# Side-chain replacements in a nanobody against a Rieske domain protein

The starting design was a nanobody (VHH) modelled against a Rieske domain-containing protein from Thermodesulfobacteriales. All structures and binding effects were predicted computationally, and none was measured. Numbering is sequential along each chain.

Target: MKKNSRRDFLAVGAKLFLGGLAATGFYMAFHTFPRPPKKIFIKKEEIKNKDFYVAEDFFLVKKHKSWLALSRRCPHLGCRVNFDPRQGIFICPCHQSRFTKTGRYIAGPAKKDLDVLTIMPKEGGFIVELPG

Starting design: QVQLQESGGGLVQAGGSLRLSCAASGRTSSIYIMGWFRQAPGKEREFVAAIKLSRGSTYDADSVKGRFAISRDNAKNTVYLQMNSLKPEDTAVYYCAAVDPRNRNFLNQDELYWGQGTQVTVSS

Folding the sequences together gives this model.
């Protein structure tokens, strides 16, 4: 074979190797840096006279004197969990994991409870903290 | 089985500073968030500031934002409240509070661990 073809093959291999190292380094840096949490403010007025509130990424469930914030992220594969009012339970539409109204695992491939989110006091309402 | 001990209260003139400390003992692995509430005479206990022990994220009430800073020393199981630019309306008993990882709700005061309180008095 011609020397130019052998040199071109080695140059391509070196570029693919360097590209692979750069992609690996970027992937590791991207996954090692924690994202900052999101803080969602809930006004008192938005939940007045309610015992249940549905947000984009979480539920608020009234417990006796206070609120419980539950992630809508299914522990199985991260699908958005919905509330079924007829059964009074949460159901993941992807693989039908089921959770009680307080987020406790009942059945399905998730095999663990919905994540409980942090609630902090704030003037006029409270903050729900979501992972970033 | 968690005990919280506040210290650092006292009398200070308006514009002055104080640093409160709260040391946790007992089953400290059961603590997720530590923070401070305060109660002035005739008023309800109100939130002041809190810190998540794992990542050090902080929260503070609007009334103290920019003047008070909460910090932690996990090696000592202690949190601090640095209070600057004190005003007469900051006069209160300051209570340390903590919540365990299963609760994560600092809003419901009935489910928090409490210290005995330390008096802060700001004179005009």
């Amino acid at each position: 074979m011609k020397k130019n073809s052998r040199r071109d093959f080695l140059a391509v291999g070196a570029k693919l190797f360097l590209g692979g190292l750069a992609a690996t380094g970027f992937y590791m840096a991207f996954h090692t840096f924690p994202r900052p949490p999101k803080k969602i403010f809930i006004k008192k007025e938005e939940i007045k006279n309610k015992d249940f509130y549905v947000a984009e990424d979480f539920f608020l469930v009234k417990k006796h004197k206070s609120w419980l914030a539950l992630s809508r992220r299914c522990p199985h594969l991260g699908c958005r969990v919905n509330f079924d009012p007829r059964q009074g339970i949460f159901i993941c539409p992807c693989h039908q994991s089921r959770f009680t109204k307080t987020g406790r695992y009942i059945a399905g491939p998730a095999k663990k409870d919905l994540d409980v989110l942090t609630i902090m006091p704030k003037e006029g309402g409270f903050i729900v903290e979501l992972p970033g | 089985q968690v005990q919280l001990q506040e210290s650092g209260g006292g009398l200070v003139q308006a514009g002055g500073s104080l640093r409160l400390s709260c040391a946790a003992s007992g089953r400290t692995s059961s603590i997720y968030i530590m923070g401070w509430f305060r109660q002035a005479p005739g008023k309800e206990r109100e939130f002041v500031a809190a810190i998540k022990l794992s990542r050090g994220s902080t929260y503070d009430a609007d009334s103290v934002k920019g003047r008070f800073a909460i910090s932690r020393d996990n090696a000592k199981n202690t949190v601090y409240l640095q209070m600057n630019s004190l005003k007469p309306e900051d006069t209160a008993v300051y209570y340390c509070a903590a919540v365990d990882p299963r609760n994560r709700n600092f809003l419901n005061q009935d489910e928090l661990y409490w210290g005995q309180g330390t008096q802060v008095t700001v004179s005009s």

The nanobody's CDR3 lay along a target strand, where Arg104 and Phe106 made backbone hydrogen bonds with target Ile119. CDR2 residues Lys52 and Tyr59 bonded to target Glu129. From the framework, Phe47 rested on target Met120 and Pro121, and Asp62 formed a salt bridge with target Lys122.

Each mutant was made from and compared with the best design so far, called the parent. All replacements were in the nanobody.

## Tyr59 to Ile, Arg104 to Thr

Tyr59 contacted target Lys39, Met120 and Glu129, while Arg104 lay against target Val116. Predicted affinity fell sharply, and the mutant could not be placed reliably. Both new side chains were shorter, and Ile lacked the hydroxyl that had bonded to Glu129, but their effects could not be separated.

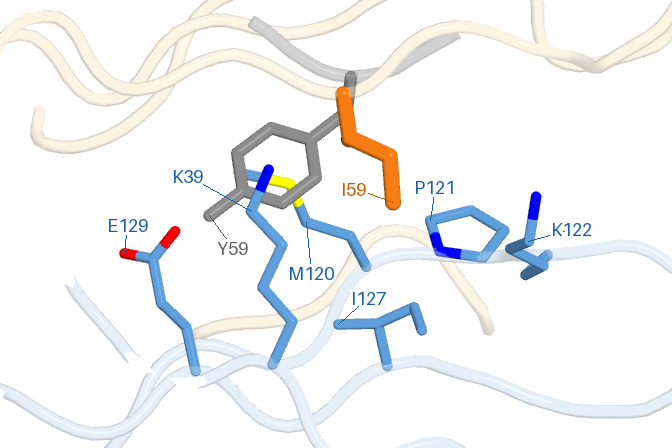
Tyr59 to Ile near target Lys39, Met120 and Glu129, with the old side chain gray, the new one orange and target residues blue. Throughout, dashed lines are the polar contacts of just the one model drawn; the description keeps to bonds found in a majority of the models.

## Asn103 to Ser, Asn108 to Asp

In CDR3, Asn103 had no stable target contact and Asn108 rested on target Ser66. The pair was expected to help, and the mutant became the parent. Ser103 grazed target Val116, and Asp108 stayed on Ser66. The new negative charge may have suited nearby target Lys65, although neither replacement was tested alone.

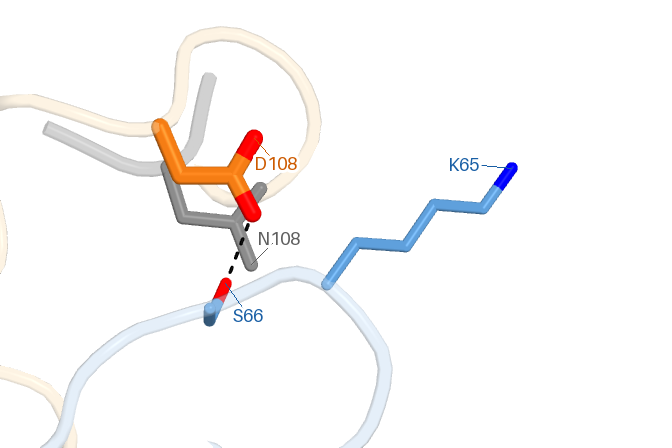
Asn108 to Asp beside target Lys65 and Ser66.

## Tyr59 to Lys, Asn105 to Ser

Tyr59 lay on target Lys39 and Met120 and bonded to Glu129. CDR3 residue Asn105 bonded to the backbone of target Trp67 and touched Ile119. By the model, this mutant was far less likely to bind. No dependable pose emerged, and losing either the ring or the amide could have been responsible.

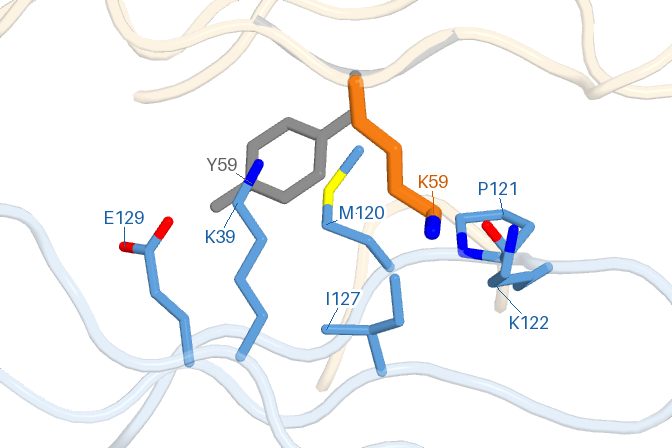
Tyr59 to Lys, overlaid on the parent's pose, near target Lys39, Met120 and Glu129.

## Phe106 to Arg

Phe106 paired its backbone with target Ile119 and set its ring on Met120. Predicted affinity decreased greatly, and the mutant's position was uncertain. A flexible, charged side chain probably made a poor substitute for a nonpolar ring on this hydrophobic patch.

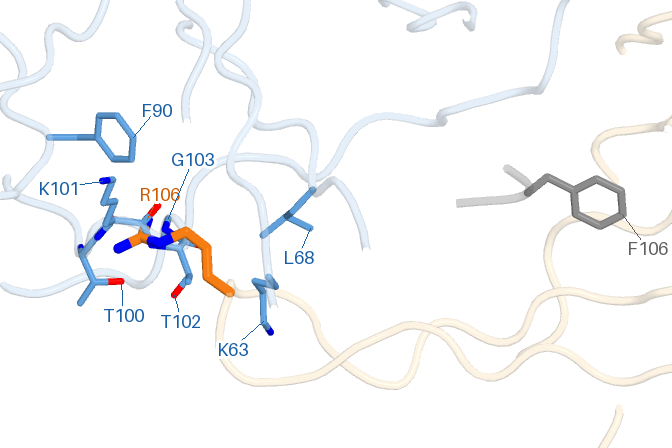
Phe106 to Arg, overlaid on the parent's pose, with target residues including Lys63, Leu68 and Phe90.

## Ser57 to Arg

Ser57, in CDR2, only brushed target Pro37 and Glu129. The replacement increased predicted affinity and was carried forward. Arg57 lay against Pro37 and formed a salt bridge with Glu129, while nanobody Lys52 gained a hydrogen bond to target Thr118. The longer side chain probably helped by reaching surface that Ser could not cover.

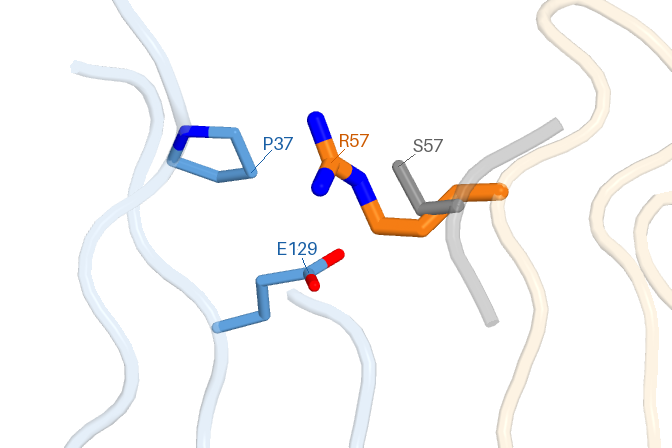
Ser57 to Arg beside target Pro37 and Glu129.

## Tyr32 to Lys, Asp108 to Glu

Tyr32, in CDR1, lightly touched target Thr118. Asp108 rested on target Ser66 and, in this parent, bonded to the Trp67 backbone. Together the replacements were expected to hurt badly. Lys32 had no stable contact, and Glu108 kept Ser66 but lost the Trp67 bond, perhaps through its extra length. Either change could have caused the decline.

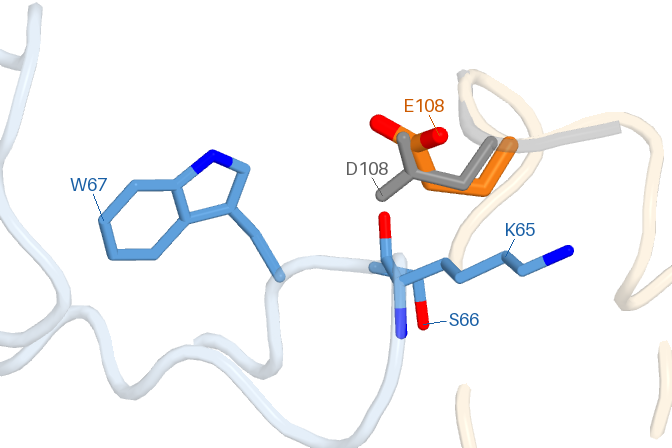
Asp108 to Glu near target Lys65, Ser66 and Trp67.

## Asn105 to Asp, Phe106 to Leu

Asn105 bonded to the target's Trp67 backbone, and Phe106 covered target Met120. The model rated the mutant much less likely to bind and found no convincing pose. Asp cannot donate a side-chain hydrogen bond as Asn can, and Leu offers less surface than Phe, so both were plausible causes.

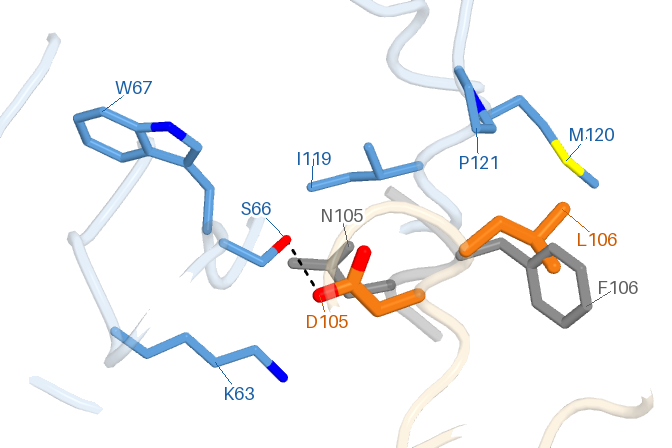
Asn105 to Asp and Phe106 to Leu near target Trp67, Ile119 and Met120.

## Tyr32 to His

The parent's Tyr32 made only marginal contact with target Thr118. Predicted affinity dropped steeply with His. The smaller ring had no lasting target contact, and nanobody Glu111 no longer packed against target Ser66. Tyr32 may have supported the surrounding loops, since its own contact seemed too slight to explain the loss.

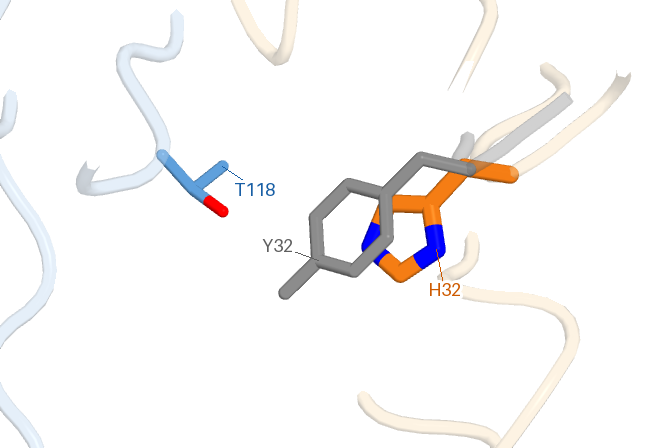
Tyr32 to His near target Thr118.

## Tyr32 to Thr

Here the ring that skimmed target Thr118 gave way to a small, branched side chain. This was expected to hurt severely. Thr32 made no steady contact, and nanobody Asp108 and Glu111 lost their hydrogen bonds to target Trp67 and Ser66, respectively. These distant changes were consistent with a role for Tyr32 in positioning CDR3.

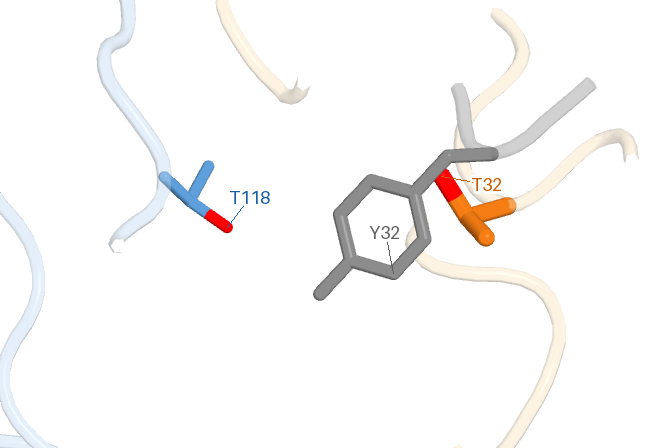
Tyr32 to Thr near target Thr118.

## Arg102 to Ser

Arg102, in CDR3, grazed target Leu68 and Val116. Predicted affinity was essentially unchanged, and the parent was retained. Ser102 made the same faint contacts, suggesting that neither length nor charge mattered much here.

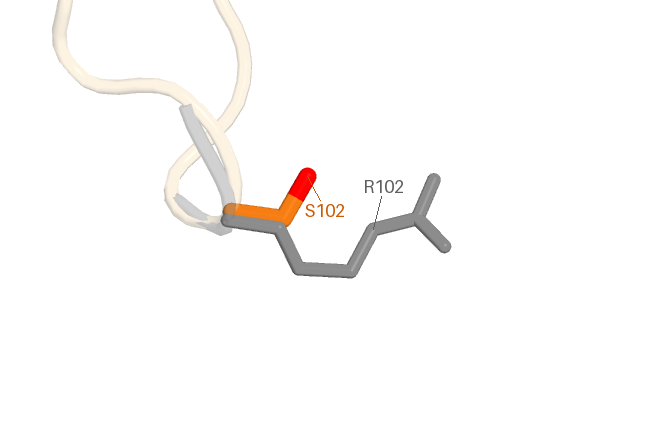
Arg102 to Ser, with no target residue close enough to be drawn.

## Arg104 to Gln

Arg104 lay along target Val116 and Leu117, with its backbone bonded to Ile119. By the model, the mutant was less likely to bind. Gln104 preserved those contacts and added hydrogen bonds to target Thr118 and the Val116 backbone. The contacts did not explain the decline, which may have reflected the loss of length or charge.

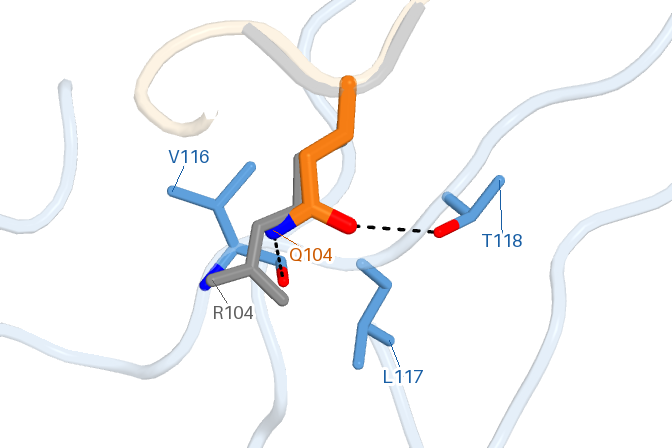
Arg104 to Gln beside target Val116, Leu117 and Thr118.

## Leu107 to Tyr

Leu107, in CDR3, sat against target Ile119, Pro121 and Phe126. Predicted affinity increased, and this mutant became the parent. Tyr107 gave up Ile119, kept Pro121 and Phe126, and reached Gly125. Its flat ring probably fitted well against the proline and the exposed backbone at the glycine.

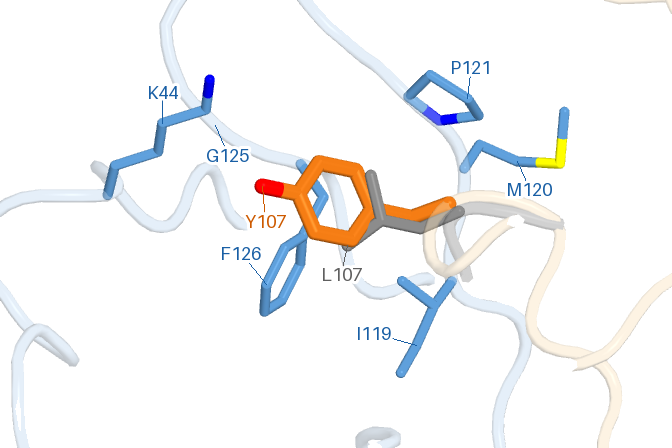
Leu107 to Tyr near target Pro121, Gly125 and Phe126.

## Arg104 to Ile

A nonpolar side chain replaced the Arg that contacted target Val116 and Leu117. The model made binding far less likely. Ile104 retained Val116 and the backbone pairing with target Ile119, but exchanged Leu117 for Thr118. A short, branched side chain may have been unable to follow the target surface as Arg did.

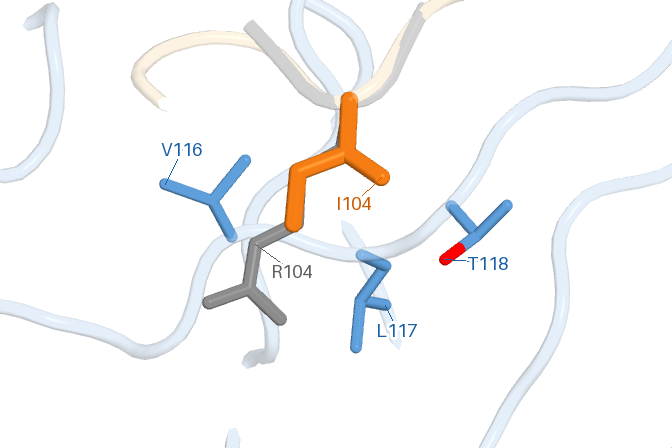
Arg104 to Ile beside target Val116, Leu117 and Thr118.

## Ile33 to Tyr

Ile33, in CDR1, made glancing contact with target Thr118 and Met120. A large decrease in predicted affinity followed. Tyr33 packed against both and hydrogen-bonded to Thr118, but nanobody Lys52 lost its packing on Thr118 and its salt bridge with target Glu129. The bulky ring probably displaced Lys52 from a more valuable position.

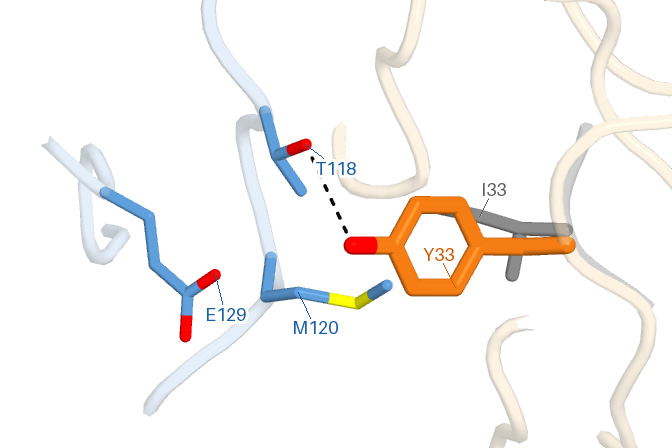
Ile33 to Tyr near target Thr118, Met120 and Glu129.

## Tyr32 to Asn, Phe106 to Tyr

Tyr32 brushed target Thr118, and Phe106 lay on target Met120. The combination was expected to hurt greatly, and no trustworthy pose was obtained. Earlier losses at position 32 suggested that Asn could have been sufficient, leaving the effect of the added hydroxyl at 106 unresolved.

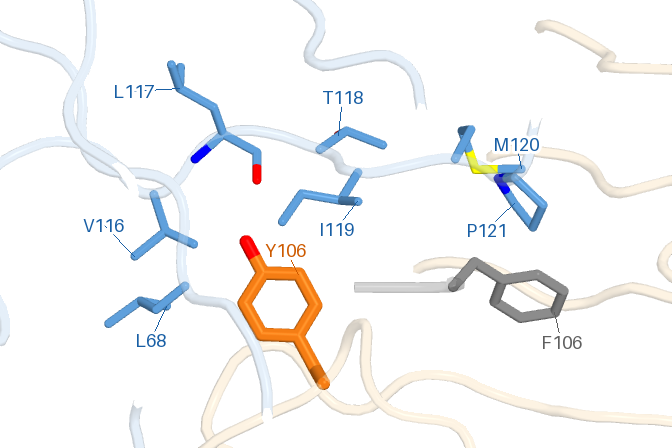
Phe106 to Tyr, overlaid on the parent's pose, near target Ile119, Met120 and Pro121.

## Arg104 to Thr

Arg104, which rested on target Val116 and Leu117, was now replaced by Thr alone. Predicted affinity decreased sharply. Thr104 kept Val116 and the backbone bond to target Ile119, but traded packing on Leu117 for a hydrogen bond to its backbone. Thr and Ile both branch close to the backbone and both fared worse than Gln, suggesting a preference for a long, flexible side chain.

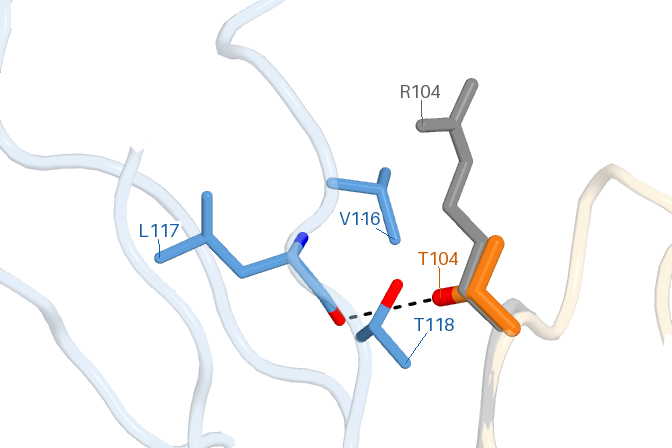
Arg104 to Thr beside target Val116, Leu117 and Thr118.

## Asn105 to Val, Tyr107 to Trp

Asn105 bonded to the target's Trp67 backbone and touched Ile119, while Tyr107 covered target Pro121, Gly125 and Phe126. This mutant was much less likely to bind, by the model. Val105 touched Trp67 without a hydrogen bond, Trp107 kept only Pro121, and nanobody Asp108 lost its bond to Trp67. The missing amide, the larger ring or both may have disturbed CDR3.

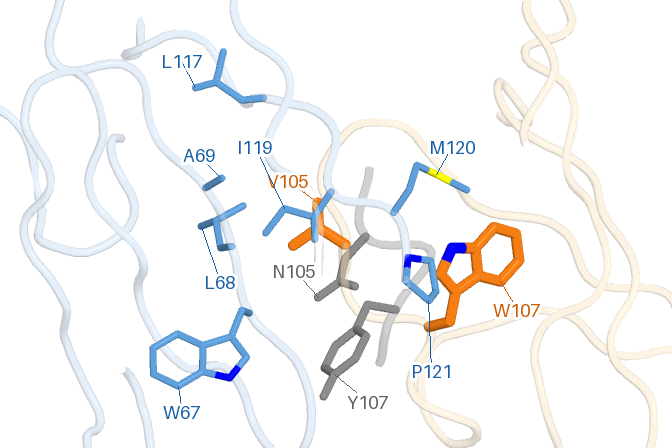
Asn105 to Val and Tyr107 to Trp near target Trp67, Ile119 and Pro121.

## Ile33 to Ala, Arg57 to Met

Ile33 skimmed target Thr118 and Met120. Arg57 lay on target Pro37 but showed no salt bridge in this parent. The pair was expected neither to help nor to hurt, and the parent was kept. Ala33 still grazed Met120, and Met57 kept Pro37. Reach may therefore have mattered more than charge at 57, although the two effects could have offset each other.

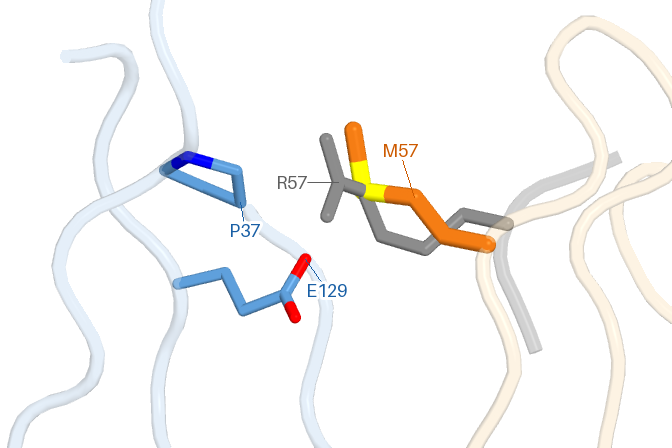
Arg57 to Met beside target Pro37 and Glu129.

## The resulting design

The best design carried Ser57 to Arg, Asn103 to Ser, Leu107 to Tyr and Asn108 to Asp. Its predicted affinity was far higher than that of the starting design, and its interface was modelled with confidence.

Final design: QVQLQESGGGLVQAGGSLRLSCAASGRTSSIYIMGWFRQAPGKEREFVAAIKLSRGRTYDADSVKGRFAISRDNAKNTVYLQMNSLKPEDTAVYYCAAVDPRSRNFYDQDELYWGQGTQVTVSS

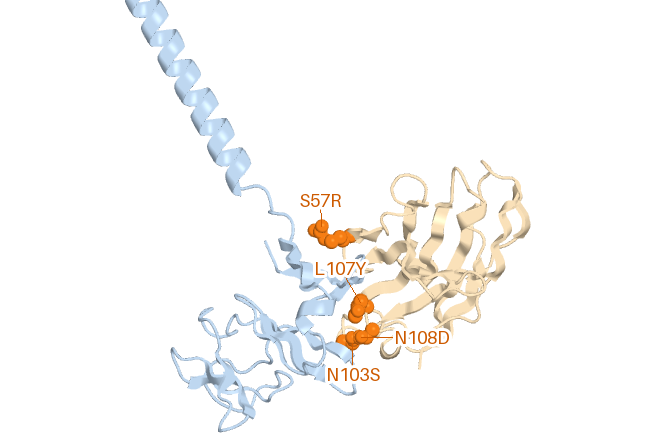
The final complex, with the target pale blue, the nanobody pale orange and side chains differing from the start as orange spheres.

## What the predictions favored

The predictions favored a CDR3 paired with the backbone of target Ile119, with the long Arg104 along target Val116 and Leu117, Phe106 on Met120, and Tyr107 over Pro121, Gly125 and Phe126. Small polar side chains, Asn105 and Asp108, suited the target's Trp67 backbone. In CDR2, the preferred design held Lys52 and Tyr59 against target Glu129 and a long side chain at 57 on target Pro37. The evidence for positions 59, 105 and 108 came only from paired replacements.

Nanobody position 102 tolerated a small residue. The changes to avoid, by the model, were replacing Tyr32 despite its slight contact, adding bulk at 33, shortening or branching 104, and placing Arg at 106. New hydrogen bonds did not compensate when a replacement disturbed the existing fit.